# Redesigning a nanobody against an Aquimarina DUF4174 protein

The target, a DUF4174 domain-containing protein from Aquimarina: MKTLILLLTMLPIVSFSQDLDKHRWEDRLILVLADSYKNPKLVKQLKQFKNKSKSLEDRKLIVYQITPNSYQTGIDKNTSTKSNAVYKVYNPSNEDFKIILIGLDGSIKLKSNKVLLSTQIFDQIDQMPMRRQELRIKN

The starting nanobody: QLQLVESGGGLVQAGGSLRLSCTASGSTKNAGWFRQGPGKEREFVAVISGKGGIPYYVDSVKGRFTISRDNAKNTLYLQMNSLKSEDTAVYYCAALHRRASSANYWGKGTRVTVSS

Co-folded model of the target and the binder:
């Protein structure tokens, strides 16, 4: 029973960082992981979200910038939280750049080592069953 | 320690309706219903978020089941309409407590049997 229950719920719980657990069933996450906040691909990725705040909010998207030693919330310069745990969970192979989309259930929905267009990310979200439910409720 | 008590299960004919209740001993954030059918794994049914009370459902119950909550009574509801034999299961109330990210609080379950 206990082992079987863990298997049924393990993927969202086991793969989901404790620091980010507060977002489960509240927000979708865009994790932008790089070796520093000045990494050229990270900077280019954040530019994809410039002037997109309404589109991000409508999809419940929270952006995280994550480096080996700290992370911060948002696309602009912000207060950093010292942590290596989030980086190790989502970039254990230590790739130079990674972007990850985390769904409401805490599972990974998309990952790439290349910069993505905001429209690619939004289109992926808009096809998800839970996003479709949100759109029906708004109507 | 958060306690969850389900009620409202029973025997119902296919096409019928049933309303499940879950009373919590304290306030919860995200809460939902899971079910385990005979010989099957426990599966997600519905959750209602703490933020704005937005419901999410597994595809197989959409349009038939409605999750809701009364925060003043610390009570979660699942209205089940147009019941099918495949809805036969033990239904569990669950709460996600933010203080312990790996800890889900579970009720003892309430049995729902849908006869044809």

The site on the target includes loop residues R24, W25, E26, D27, K60 and L104, along with helical residues Q18, D21, K22, M130, Q133, E134, R136 and I137. Numbering runs sequentially along each chain and follows no antibody scheme.

All structures and all effects of sequence changes here are computed, not measured. Each trial alters the best nanobody so far, called the reference, and is compared with it.

## CDR3 and CDR2

Q: Is predicted binding gained or reduced with R to Y at position 98 and S to Y at position 102?

A: Reduced. The changes add aromatic rings to CDR3 and remove a positive charge. Neither the starting design nor this variant can be placed reliably on the target, so contacts cannot explain the result.

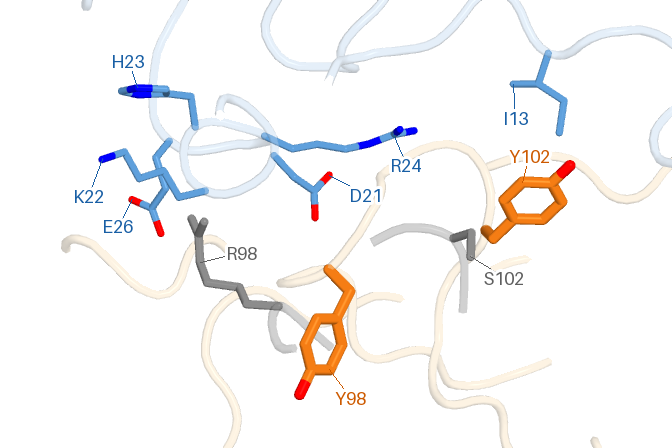
R to Y at position 98 and S to Y at position 102 near target D21, K22 and R24, with old side chains gray, new ones orange and target residues blue. Here and below, any dashes link polar atoms that lie close in one sampled model; only those that persist from model to model count as bonds in the text.

Q: True or false: I to N at position 54 with P to L at position 55 strengthens predicted binding.

A: False; modelled binding gets weaker. CDR2 trades a hydrophobic side chain for an amide and loses a rigid proline. How it meets the target remains uncertain.

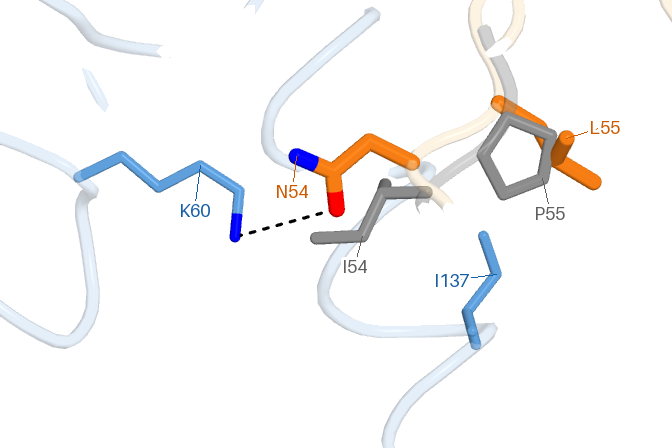
I to N at position 54 and P to L at position 55, with target K60 and I137.

Q: Would S to T at position 49, S to G at position 101 and N to T at position 104 be expected to mature affinity?

A: No, they erode predicted affinity. Threonine adds branching in both loops and glycine loosens CDR3, but there are no dependable contacts to interpret.

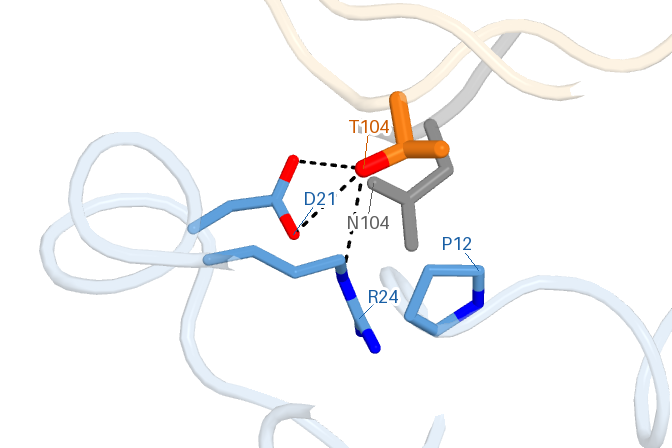
N to T at position 104 near target D21 and R24, with the old binder laid onto the new pose.

Q: Is modelled binding gained or reduced with S to F at position 49 and P to W at position 55?

A: Reduced. Large aromatic side chains at either end of CDR2 still leave the nanobody without a clear placement, so the cause is unknown.

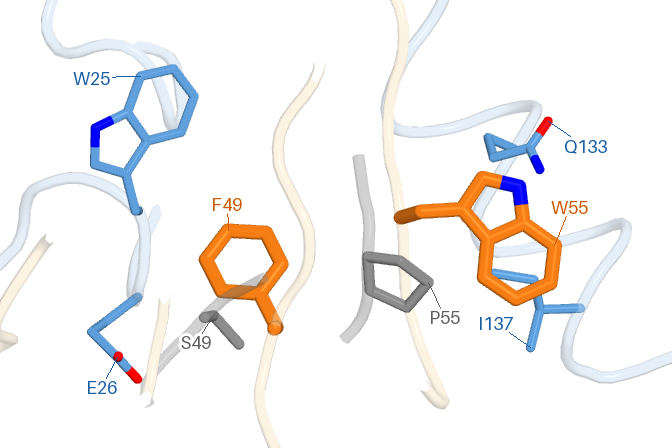
S to F at position 49 and P to W at position 55, with target W25, E26, Q133 and I137.

Q: True or false: P to E at position 55, Y to I at position 56 and L to W at position 96 strengthen predicted binding.

A: False; it weakens. These changes add an acid to CDR2, remove the neighbouring ring and enlarge a CDR3 side chain. The complex is again too uncertain to supply a reason, and the starting design remains the reference.

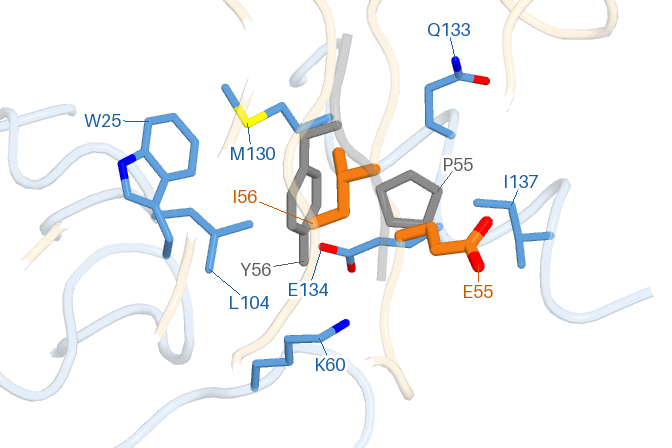
P to E at position 55 and Y to I at position 56, with target W25, M130, E134 and I137.

## CDR1, CDR2 and the middle of CDR3

Q: Would N to P at position 30, K to R at position 51 and R to K at position 98 be expected to mature affinity?

A: Yes, predicted affinity rises greatly, and all three changes enter the reference. The nanobody now takes a defined position. Its P30, in CDR1, rests against target W25. Its R51 forms salt bridges with target E26 and D27, plus a backbone hydrogen bond to E26, while its K98 makes no lasting contact.

Proline offers a rigid nonpolar face to a tryptophan, and arginine's broad charged group suits adjacent acids. Either could contribute, but this trial does not separate the changes.

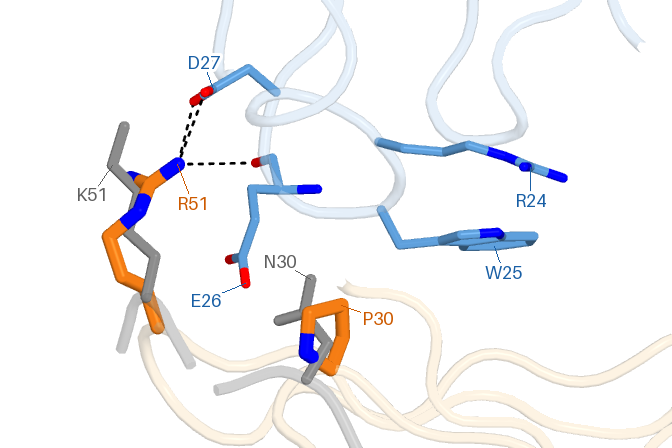
N to P at position 30 and K to R at position 51, with target R24, W25, E26 and D27.

Q: Is predicted binding gained or reduced with S to E at position 49, R to N at position 51 and R to Y at position 99?

A: Sharply reduced. In the reference, binder S49 grazes target W25 and E26, binder R51 pairs with the loop's acids, and binder R99 brushes target D21. The variant has no reliable placement. Removing positive charge and adding an acid near target E26 and D27 plausibly spoils the charge match.

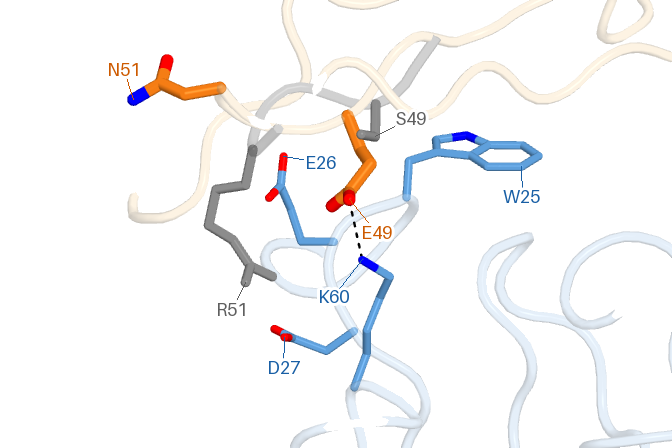
S to E at position 49 and R to N at position 51, with target W25, E26, D27 and K60.

Q: True or false: P to L at position 55 with S to G at position 101 strengthens modelled binding.

A: False; it gets much weaker. Binder P55 lies against target I137 in the reference, whereas binder S101 has no consistent partner. After the changes, the pose is uncertain. Both free the backbone, so the loops may hold their shape less well.

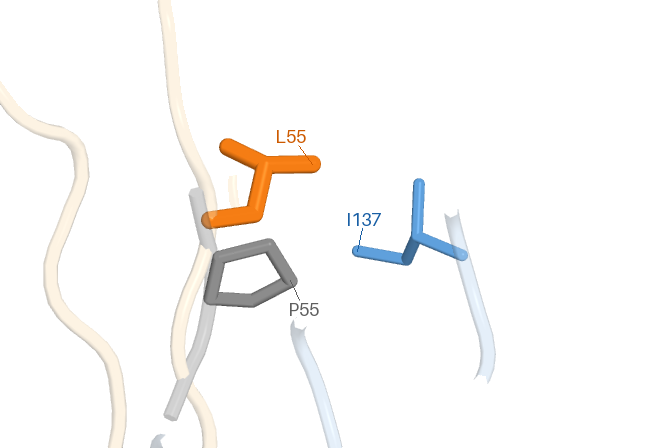
P to L at position 55, with target I137.

Q: Would R to E at position 51, Y to S at position 56 and R to H at position 99 be predicted to mature affinity?

A: No, computed affinity erodes severely, and no clear pose survives. Position 51 now carries the same charge as its former partners, target E26 and D27. Binder Y56, just past CDR2, normally nestles against target W25, L104, M130 and E134 and hydrogen bonds to E134, a span too wide for serine. Either loss seems more serious than disturbing the light contact of binder R99 with target D21.

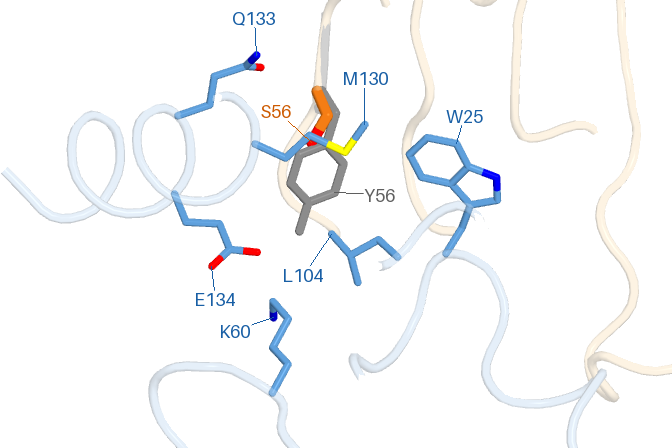
Y to S at position 56 near target W25, L104, M130 and E134, with the variant laid onto the earlier design's pose.

Q: Is computed binding gained or reduced with S to T at position 49 and K to R at position 98?

A: Reduced. Binder T49 only skims target W25 and E26, as serine does, and neither residue at position 98 steadily engages the target. The contacts do not explain the decline.

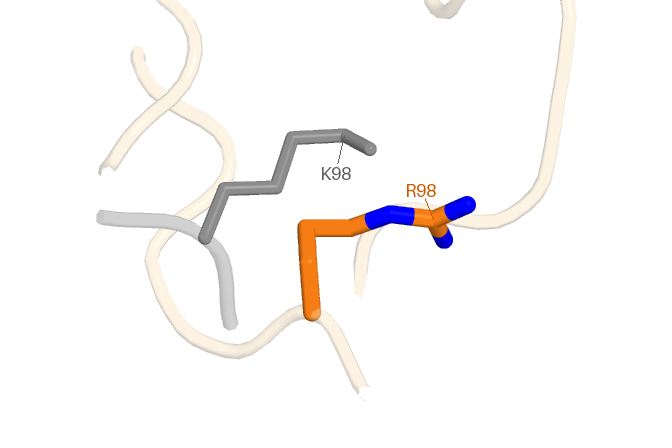
K to R at position 98, with no target residue close enough to draw.

Q: True or false: P to L at position 55 with R to P at position 99 strengthens predicted binding.

A: False; it becomes far weaker. The changes replace the proline that meets target I137 and the arginine that brushes target D21, and the variant cannot be positioned with confidence. Leucine at position 55 recurs in unfavorable trials, which makes it a suspect, though it is never tested alone.

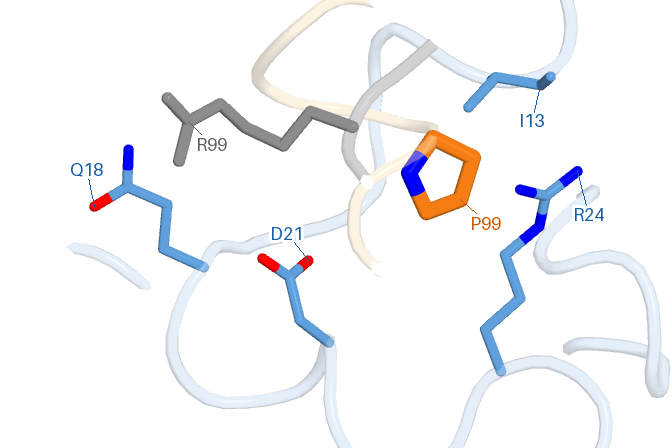
R to P at position 99, with target I13, Q18, D21 and R24.

Q: Would P to S at position 30, S to T at position 49 and A to P at position 100 be expected to mature affinity?

A: No, they erode predicted affinity. Binder S30 keeps the contact with target W25 and adds a backbone hydrogen bond to target E26. Position 49 still grazes both, while position 100 loses its faint contact with target R24.

The nanobody also shifts, bringing its K29 against target E26 and its F34 against target W25. Added contacts therefore need not mean a better design, and these leave the loss unexplained.

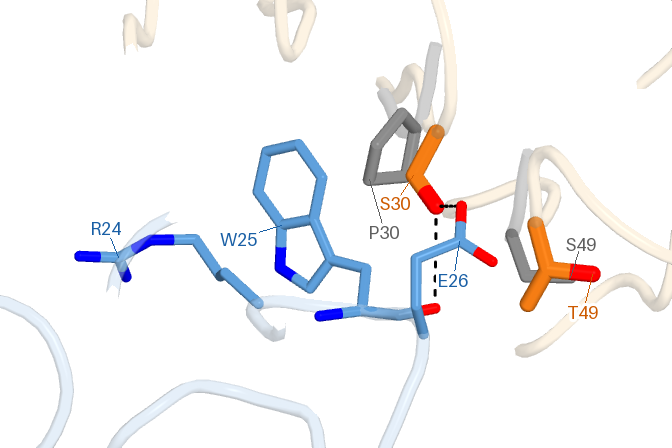
P to S at position 30 and S to T at position 49, with target R24, W25 and E26.

## The flanks of CDR3, with CDR2

Q: Is predicted binding gained or reduced with L to F at position 96 and R to P at position 99?

A: Gained, and both changes join the reference. Binder L96 contacts only target W25, whereas F96 reaches target R24 too. A flat aromatic ring can lie against both tryptophan and arginine, which may explain the gain. Binder P99 gives up the slight contact with target D21 but might stiffen CDR3, so neither change earns sole credit.

Elsewhere, binder P30 and R51 now press against target E26. R51 loses its salt bridge to that residue and keeps the one to target D27.

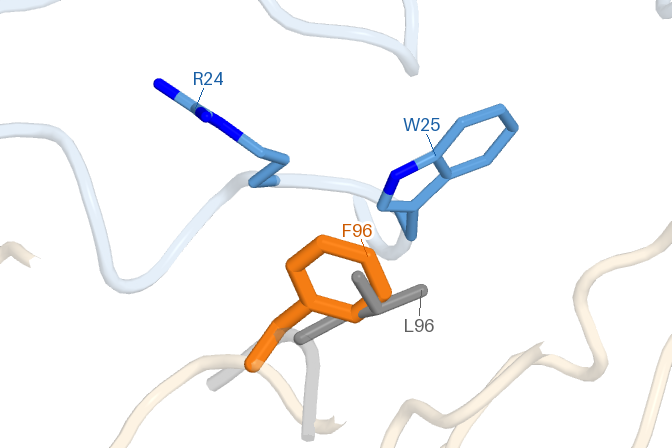
L to F at position 96 near target R24 and W25, with the old binder laid onto the new pose.

Q: True or false: S to H at position 49, R to K at position 51 and N to R at position 104 strengthen modelled binding.

A: False; it weakens greatly, and the placement becomes unreliable. Lysine retains the charge at position 51 but may not reproduce arginine's fit against target E26 and D27. Alternatively, histidine may crowd target W25 and E26, which serine only skims. Arginine at position 104 could also repel target R24, which the original asparagine lightly touches.

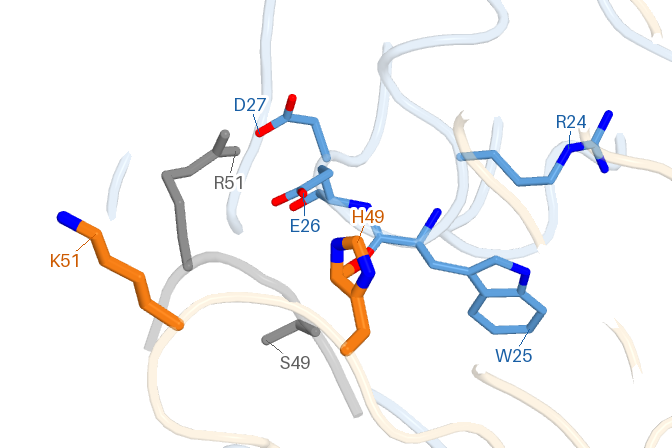
S to H at position 49 and R to K at position 51, with target R24, W25, E26 and D27.

Q: Would P to L at position 55, H to P at position 97 and N to T at position 104 be expected to mature affinity?

A: No, predicted affinity falls steeply. Binder H97 lies against target K22 and R24 and hydrogen bonds to their backbone. Proline cannot donate a hydrogen bond and makes no stable contact here.

Binder L55 only grazes target Q133 and I137, where proline sits firmly on I137, and binder Y56 loses its packing against target W25. Position 104 stays in light contact with target R24. The damage probably involves both loops.

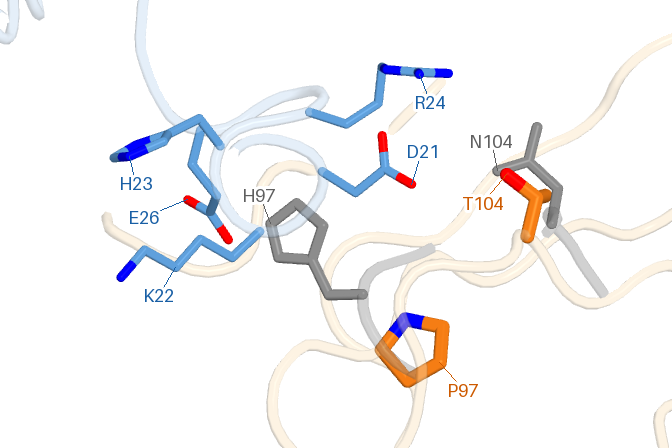
H to P at position 97 and N to T at position 104, with target D21, K22, H23 and R24.

## The whole interface

The best design carries N to P at position 30, K to R at position 51, L to F at position 96, R to K at position 98 and R to P at position 99. It is predicted to bind far better than the start, with moderate confidence in the modelled interface.

Its sequence: QLQLVESGGGLVQAGGSLRLSCTASGSTKPAGWFRQGPGKEREFVAVISGRGGIPYYVDSVKGRFTISRDNAKNTLYLQMNSLKSEDTAVYYCAAFHKPASSANYWGKGTRVTVSS

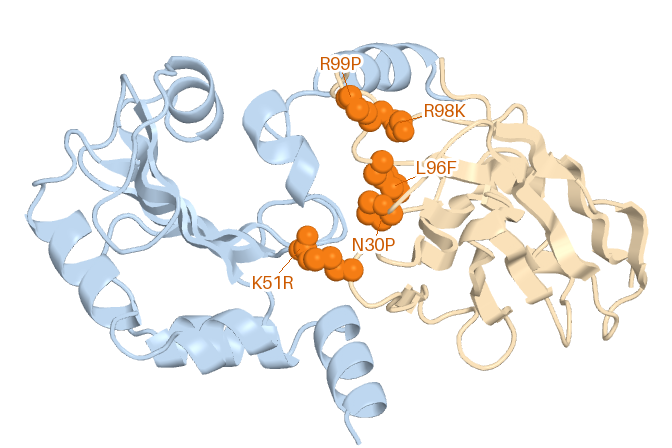
The final complex, with the target pale blue, the binder pale orange and side chains that differ from the start as orange spheres.

The predictions favor a binder that surrounds target W25 with rings and nonpolar side chains, here binder P30, F44, V47, Y56 and F96. Beside this cluster they favor arginine at position 51, which pairs with target D27 and, like binder G50, makes a backbone hydrogen bond to target E26. In CDR3, polar side chains supply further hydrogen bonds, from binder H97 to the backbone of target K22 and R24, and from binder S102 to target Q18.

Along the target helix from M130 to I137, the favored design keeps a compact proline at position 55 against target I137 and a tyrosine at position 56 bonded to target E134. Binder Y57 and K62 meet target Q133, although K62 sits near the like charge of target R136.

The predictions disfavor variants that enlarge binder S49 or replace binder P30, R51, P55, Y56 or H97, including those that bring acids toward target E26 and D27. Because every trial combines changes, each of these single-position preferences remains an inference.